User: The target is a DUF2147 domain-containing protein from unclassified Methylocystis.

Target sequence: MRLASLALLGIFASCGAARADNDVQGVWLTEGGKAHVRIAPCGGDMCGTVAHVFANPAGDGARDSHNPDPKLRSRPVVGVQVLTHFKPENGAWTGGRVYDPEEGKSYTGSLQVQPNGMLKLTACLSILCQSELWRRVK

Starting binder: QYFSLFDFDALRIAQRLFDIMEERAPELTPAEKDYLRLIIVREYERRLRRAGGGSEEEREEIAESLVRYFRRFLPRYVAELERRRRRRRRR

Predicted structure:
């Protein structure tokens, strides 16, 4: 006796390889090779924190010495949030703040993973924008 | 001590120009300040392209030259704007 199994219902294999809008997460090497930045969620936003510093003789001992707040000038740059308030928009992360310790100044920013796997950081001061491409470390 | 995370040379020039305008020409409108920063940053980018991208030292030399030029240029620009405004008010 042969039992005919009628499995007519196709199983929808979970083929939702949803493109990860969160591809920005991870550790990234800045374009000049000057630091590692760790990007991770922060209270509904996406934030970036300095993980390592290479472009200074003090290395990870580099200080946030140009910060506009005198109380913050002695803190290590490692652990500083240099990317904050990034929100998801149309496959990118926009409306963020980019803090540059070299000048103690901030810009408006956006983050987008490129087709080649690099991370594009764009920083703007009003209508003037400049971009960098960061390479994934992990 | 000194730390550089980003290669934001054009934005750093734009910040320096803003500081100069706040000190010496606070009467400029935001749009006028944006325009002046844009033309100087575009000139920086043009000179950088002609130099083949340039070393870090070459980029800083171009930037310092343009900032010096801007300090000399700005008073003439402001005076010309005031001359144009006076002519319009006399009509």
């Amino acid at each position: 006796m042969r039992l005919a199994s009628l499995a007519l219902l196709g199983i929808f294999a979970s083929c939702g390889a949803a493109r990860a809008d969160n591809d920005v997460q991870g550790v990234w090497l800045t374009e000049g090779g000057k630091a590692h930045v760790r990007i991770a969620p922060c209270g509904g936003d996406m934030c970036g924190t300095v993980a390592h510093v290479f472009a200074n003789p003090a290395g990870d001992g580099a200080r946030d010495s140009h910060n506009p707040d005198p109380k913050l000038r002695s803190r290590p740059v490692v652990g500083v949030q240099v990317l904050t308030h990034f929100k998801p928009e149309n496959g990118a992360w926009t409306g963020g703040r980019v803090y540059d310790p070299e000048e103690g100044k901030s810009y408006t920013g956006s983050l987008q993973v490129q087709p080649n796997g690099m991370l594009k950081l764009t920083a703007c001061l009003s209508i003037l924008c400049q971009s960098e491409l960061w390479r994934r470390v992990k | 001590q000194y730390f550089s995370l980003f290669d934001f040379d054009a934005l750093r020039i734009a910040q320096r120009l803003f500081d100069i305008m706040e000190e010496r020409a606070p009467e400029l409108t935001p749009a006028e300040k944006d325009y002046l920063r844009l033309i100087i940053v575009r000139e920086y980018e043009r000179r950088l392209r002609r130099a083949g991208g340039g070393s870090e030292e070459e980029r800083e030399e171009i930037a310092e030259s343009l900032v010096r030029y801007f300090r000399r240029f700005l008073p003439r620009y402001v005076a010309e704007l005031e001359r144009r405004r006076r002519r319009r008010r006399r009509r």

Model: Every structure and outcome here is computed, and none has been confirmed by experiment.

User: If L11K and R37E were the only differences from the starting binder, would binding stay the same?

Model: No, predicted binding falls sharply, leaving no reliable pose. In the start, our reference, Leu11 rests against the target's Tyr107, Ala123, Leu128 and Gln130, while Arg37 only grazes the target. Lysine probably suits that largely hydrophobic patch poorly, though the edits aren't separated.

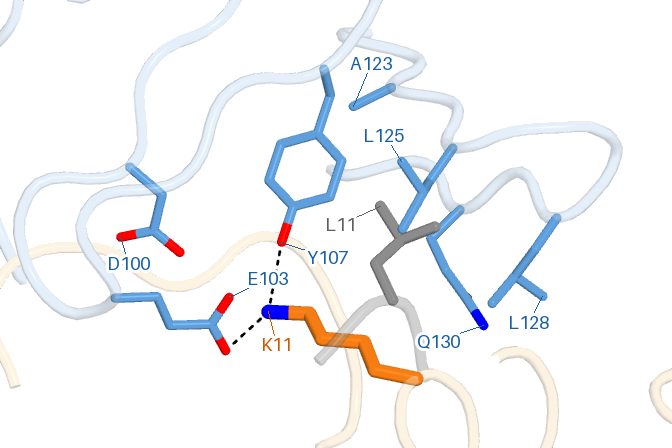
L11K near the target's Tyr107, Ala123 and Leu128, with the old side chain gray, the new one orange and target residues blue. Here and below, any dashes link polar atoms that lie close in one sampled model; the text follows the consensus of the predictions, so the two can differ.

User: Would a variant with L5A and F6P lose grip?

Model: Yes, its predicted grip loosens greatly, and its placement is uncertain. The binder's Leu5 and Phe6 cover nonpolar target residues, including Val82, Leu121 and Trp134. Both replacements are smaller, and proline may also distort the loop.

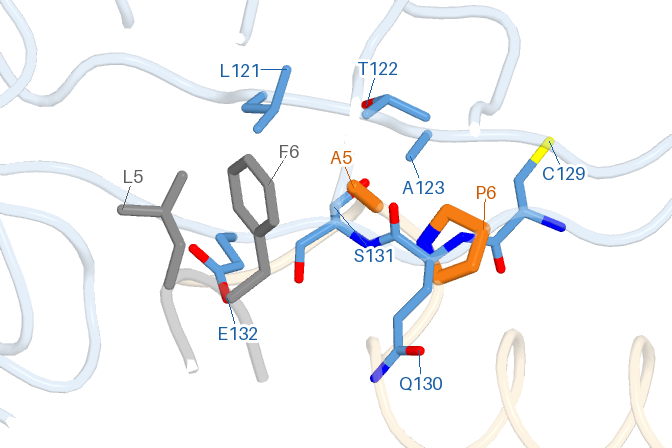
F6P and L5A, overlaid on the earlier pose, near the target's Leu121 and Glu132.

User: Do Y2L and L11T make the binder stickier?

Model: No, far less sticky in the prediction, with no dependable pose. Tyr2 hydrogen-bonds to the target's Asn56 and Glu102. Leucine lacks its hydroxyl, and threonine offers less hydrophobic surface than Leu11, so either edit could be responsible.

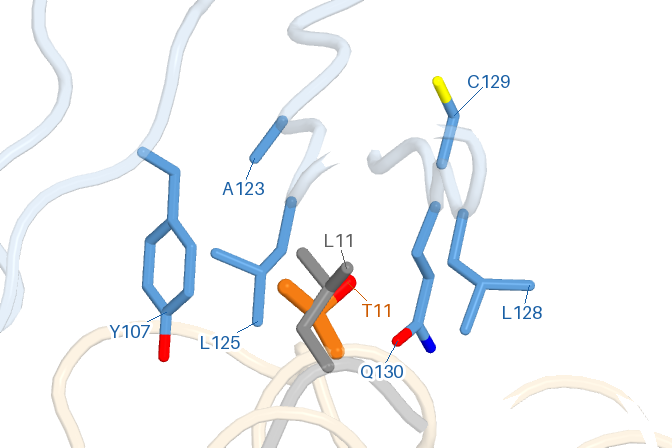
L11T near the target's Tyr107, Ala123 and Leu128.

User: Are Q1M and I13A likely to make it stickier?

Model: No, it is predicted to be much less sticky, without a settled pose. Gln1 only brushes the target and Ile13 makes no lasting contact, so the contacts don't explain this.

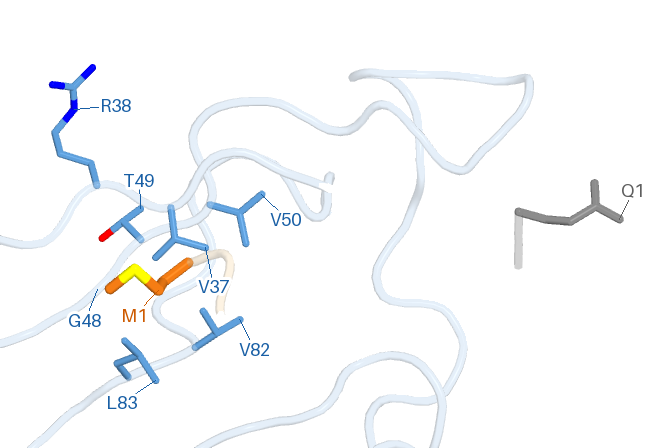
Q1M, overlaid on the earlier pose, near the target's Val37, Val50 and Val82.

User: With F6I and R12E, would binding remain the same?

Model: No, computed binding drops steeply, and no trustworthy pose emerges. Isoleucine replaces a ring lying against the target's Val98, Leu121 and Trp134. Arg12 forms salt bridges with the target's Asp100 and Glu102, which would likely repel glutamate. Both edits are suspects.

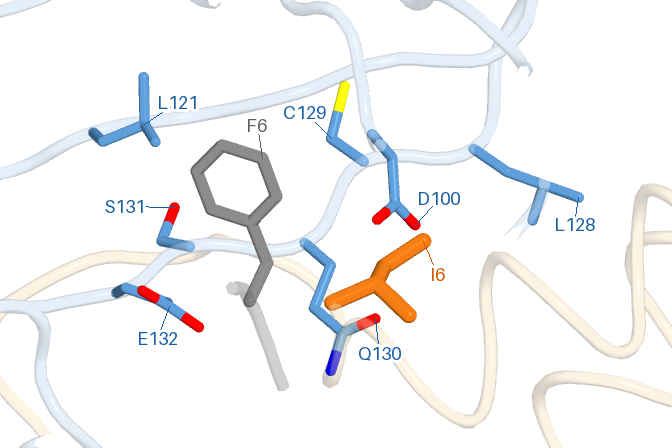
F6I, overlaid on the earlier pose, near the target's Asp100, Leu121 and Glu132.

User: Would an R37H variant lose grip?

Model: No, its predicted grip is about the same. Arg37, in the second helix, skims the target's Leu125 and Leu128, and histidine makes no stable contact, so there seems little to lose. The binder's Leu11 picks up the target's Cys124 and Leu125. The reference stays.

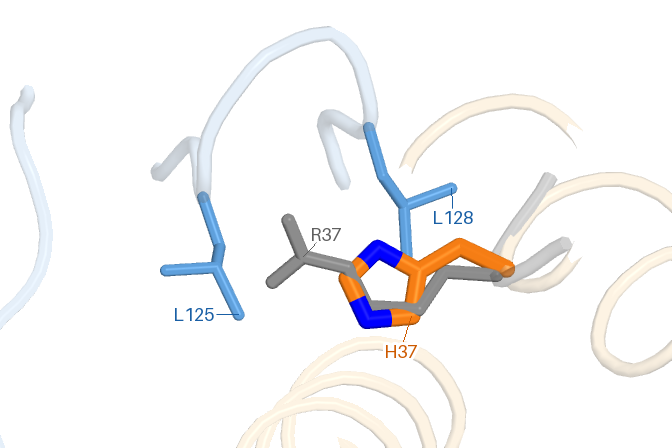
R37H beside the target's Leu125 and Leu128.

User: Do F3Y and L11G make the binder stickier?

Model: No, far less sticky as modelled, with no convincing pose. Tyrosine adds a hydroxyl where Phe3 meets the target's nonpolar Val53, Ala62, Val77 and Pro101. Glycine removes Leu11's side chain and may destabilize the first helix. Their shares can't be separated.

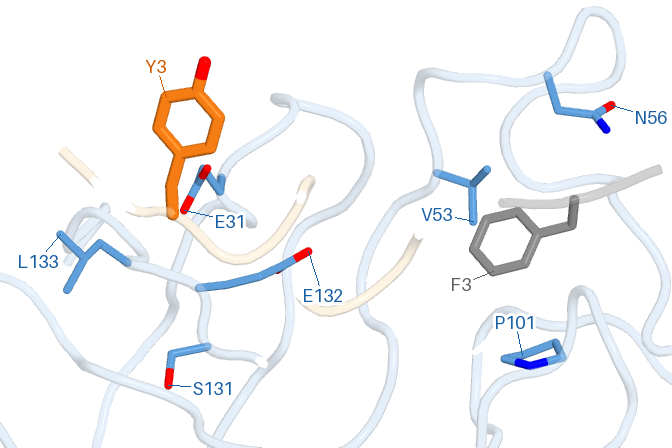
F3Y, overlaid on the earlier pose, near the target's Val53, Asn56 and Pro101.

User: Is D7Y likely to make it stickier?

Model: No, predicted binding is essentially unchanged. Asp7 pairs with the target's Lys34 but sits near its acidic Glu31 and Glu132. Tyrosine lies against the target's Glu31, Gly32 and Lys34 and keeps the backbone hydrogen bonds to Gln130 and Glu132. Losing both attraction and repulsion may even out. The edit isn't kept.

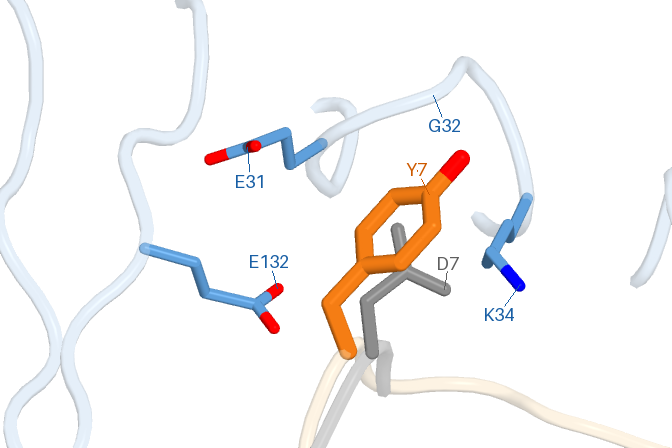
D7Y among the target's Glu31, Gly32, Lys34 and Glu132.

User: Would L11M with R12H leave binding the same?

Model: No, predicted binding decreases. Met11 occupies much of leucine's patch, losing the target's Ala123 while reaching Cys124 and Cys129. His12 hydrogen-bonds to the target's Asp100, but both salt bridges disappear. Losing that positive charge is a plausible cause, though methionine may contribute.

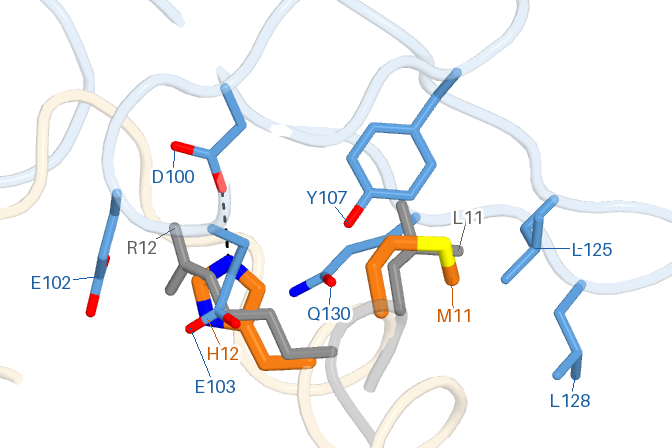
L11M and R12H near the target's Asp100, Glu102, Tyr107 and Leu128.

User: Would an F8H variant lose grip?

Model: Yes, its modelled grip loosens drastically, and the pose becomes unreliable. Phe8 nestles against the target's Val98, Tyr107, Ala123 and Glu132. This single edit suggests that a smaller, more polar ring cannot satisfy that mostly hydrophobic site.

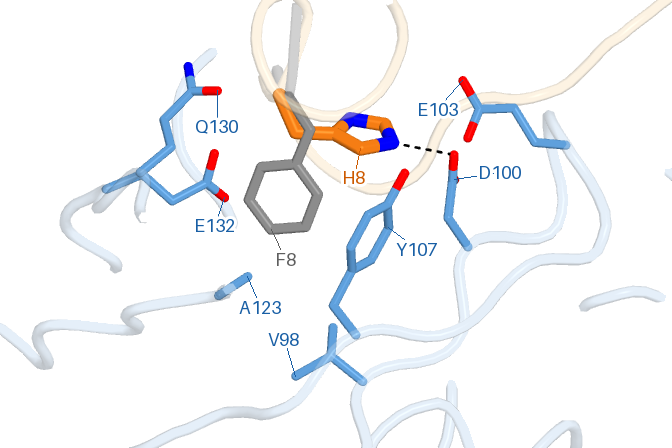
F8H near the target's Val98, Tyr107 and Ala123.

User: Do A10L and L38E make the binder stickier?

Model: Yes, it is predicted to be stickier, and this variant becomes the reference. Leu10 keeps alanine's backbone hydrogen bond to the target's Gln130 and adds packing against it. The binder's Asp9 gains a backbone bond there too, and Leu11 reaches the target's Cys124. Meanwhile, binder positions 38 and 41 let go of the target's Leu128. A snugger fit around Gln130 may explain the gain, but neither edit is tested alone.

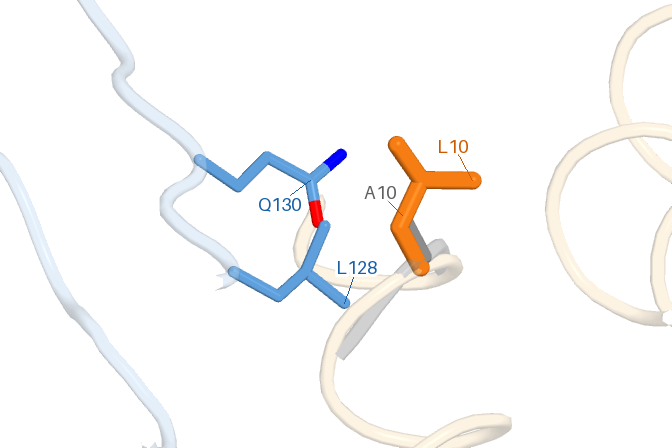
A10L near the target's Leu128 and Gln130.

User: Are L11D and A14R likely to make it stickier?

Model: No, predicted binding is far weaker, with no credible pose. Aspartate brings charge to Leu11's hydrophobic patch, and bulky arginine replaces an alanine just touching the target's Leu125 and Leu128. Either could disrupt the fit.

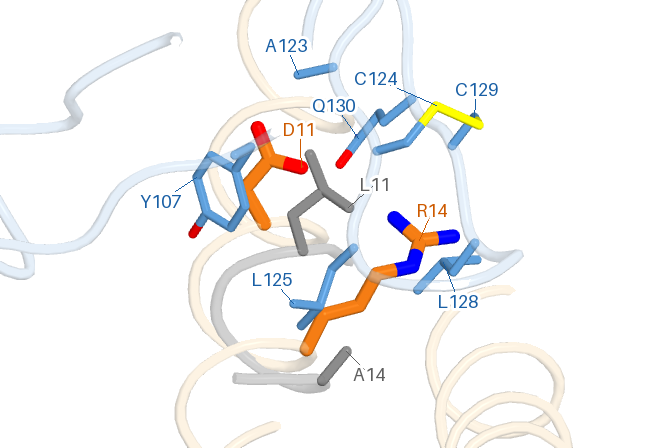
L11D and A14R, overlaid on the earlier pose, near the target's Tyr107, Leu125 and Leu128.

User: With F3Y and R37Y, would binding remain the same?

Model: No, computed binding decreases. Position 3 moves from the target's Ala62 and Val77 to Asn56 and Pro101. Position 37 trades packing on the target's Leu128 for a hydrogen bond to Leu125's backbone. The new contacts apparently don't repay the lost ones, though which edit matters is unclear.

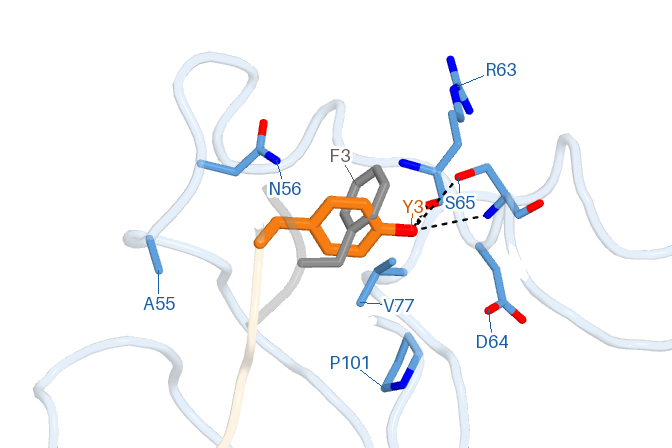
F3Y near the target's Asn56, Val77 and Pro101.

User: Would a variant with S4L and F6D lose grip?

Model: Yes, its predicted grip is far looser, with no clear pose. Leucine lacks the hydroxyl of Ser4, which hydrogen-bonds to the target's Lys34 and Glu102. Aspartate puts a negative charge in Phe6's site, among hydrophobic and acidic target residues. Both look costly.

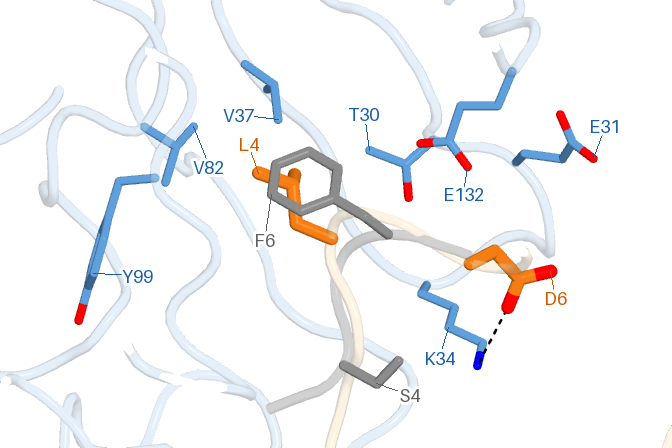
F6D and S4L near the target's Lys34, Val82 and Glu132.

User: Does L5F make the binder stickier?

Model: Yes, stickier in the prediction, so it joins the reference. Leu5 packs only against the target's Pro101 at this stage, whereas phenylalanine also reaches Ala35, Val50, Val82 and Glu102. The larger ring probably fills this mostly nonpolar site better. The binder's Phe3 and Ser4 gain contacts too, although Asp7 loses its salt bridge to the target's Lys34.

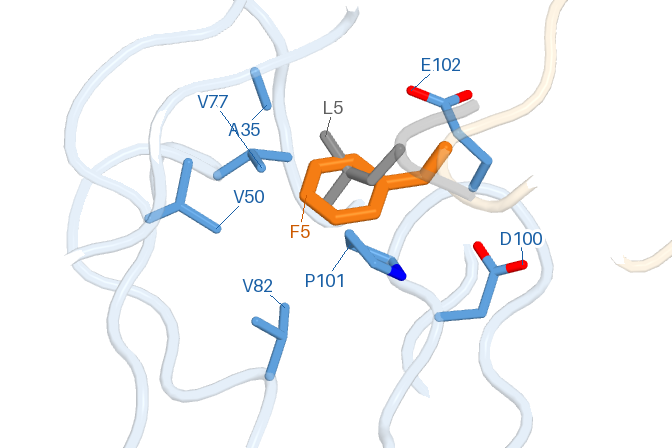
L5F among the target's Ala35, Val50, Val82 and Pro101.

User: Are D7S and V41G likely to make it stickier?

Model: No, it is expected to be much less sticky. Ser7 keeps the backbone bond to the target's Glu132, and neither residue at position 41 holds a contact. The binder's Asp9 loses a hydrogen bond to the target's Gln130, and Arg37 leaves Leu128. Glycine may loosen the second helix, but the contacts hardly explain so large a drop.

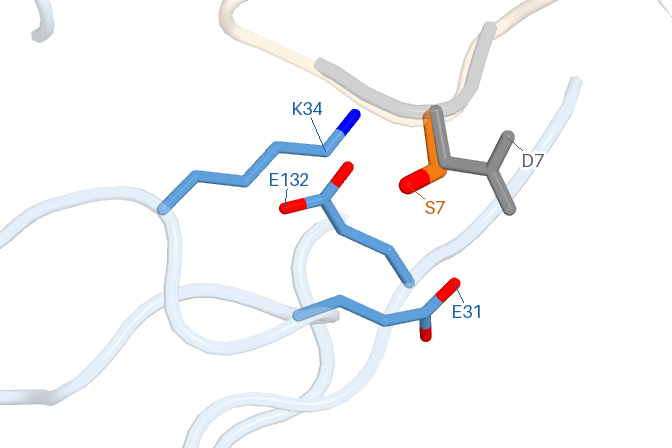
D7S near the target's Glu31, Lys34 and Glu132.

User: Would F3N with R37H leave binding the same?

Model: No, predicted binding decreases greatly. Phe3 lies against the target's Asn56, Pro57 and Glu102, while asparagine only brushes Glu102. His37 retains just a faint touch on the target's Leu128. R37H alone was neutral in the starting binder, which points to the lost ring, though the reference has since changed.

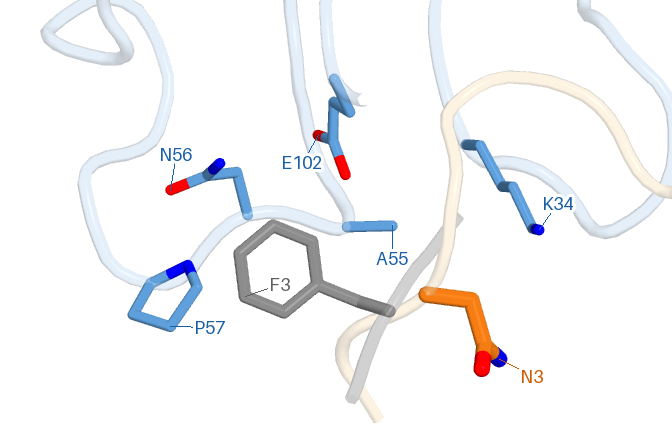
F3N near the target's Asn56, Pro57 and Glu102.

User: Which design is best overall, and what does this target want?

Model: The best carries L5F, A10L and L38E. It is predicted to bind far better than the start, with a confidently modelled interface.

Final binder: QYFSFFDFDLLRIAQRLFDIMEERAPELTPAEKDYLREIIVREYERRLRRAGGGSEEEREEIAESLVRYFRRFLPRYVAELERRRRRRRRR

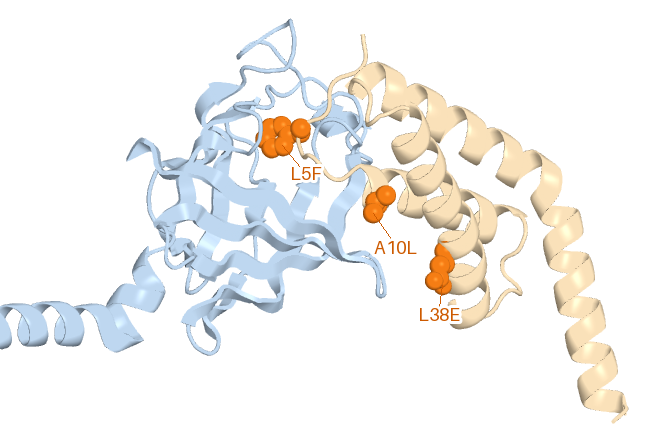
The final complex, with the target pale blue, the binder pale orange and side chains that differ from the start as orange spheres.

The predictions favor an aromatic loop leading into the binder's first helix. Phe5 covers the target's Ala35, Val50, Val82 and Pro101; Phe6 its Val98, Leu121 and Trp134; and Phe8 its Leu121 and Ala123. Phe3 lies on a target loop at Pro57, and Leu11 supplies hydrophobic bulk by the target's Tyr107 and Leu128. Single edits support phenylalanine at 5 and 8, while the evidence for 3, 6 and 11 comes from pairs.

Around this core, the predictions favor backbone hydrogen bonds from binder positions 9 to 11 to the target's Gln130, Ser4 beside its Lys34, and positive side chains at 12 and 16 facing its acidic loop around Glu103. Positions 7 and 37 each tolerate a substitution in the starting binder. The predictions argue against shrinking the hydrophobic anchors or making them polar or charged and, less firmly, against acid at 12 or glycine in the helices.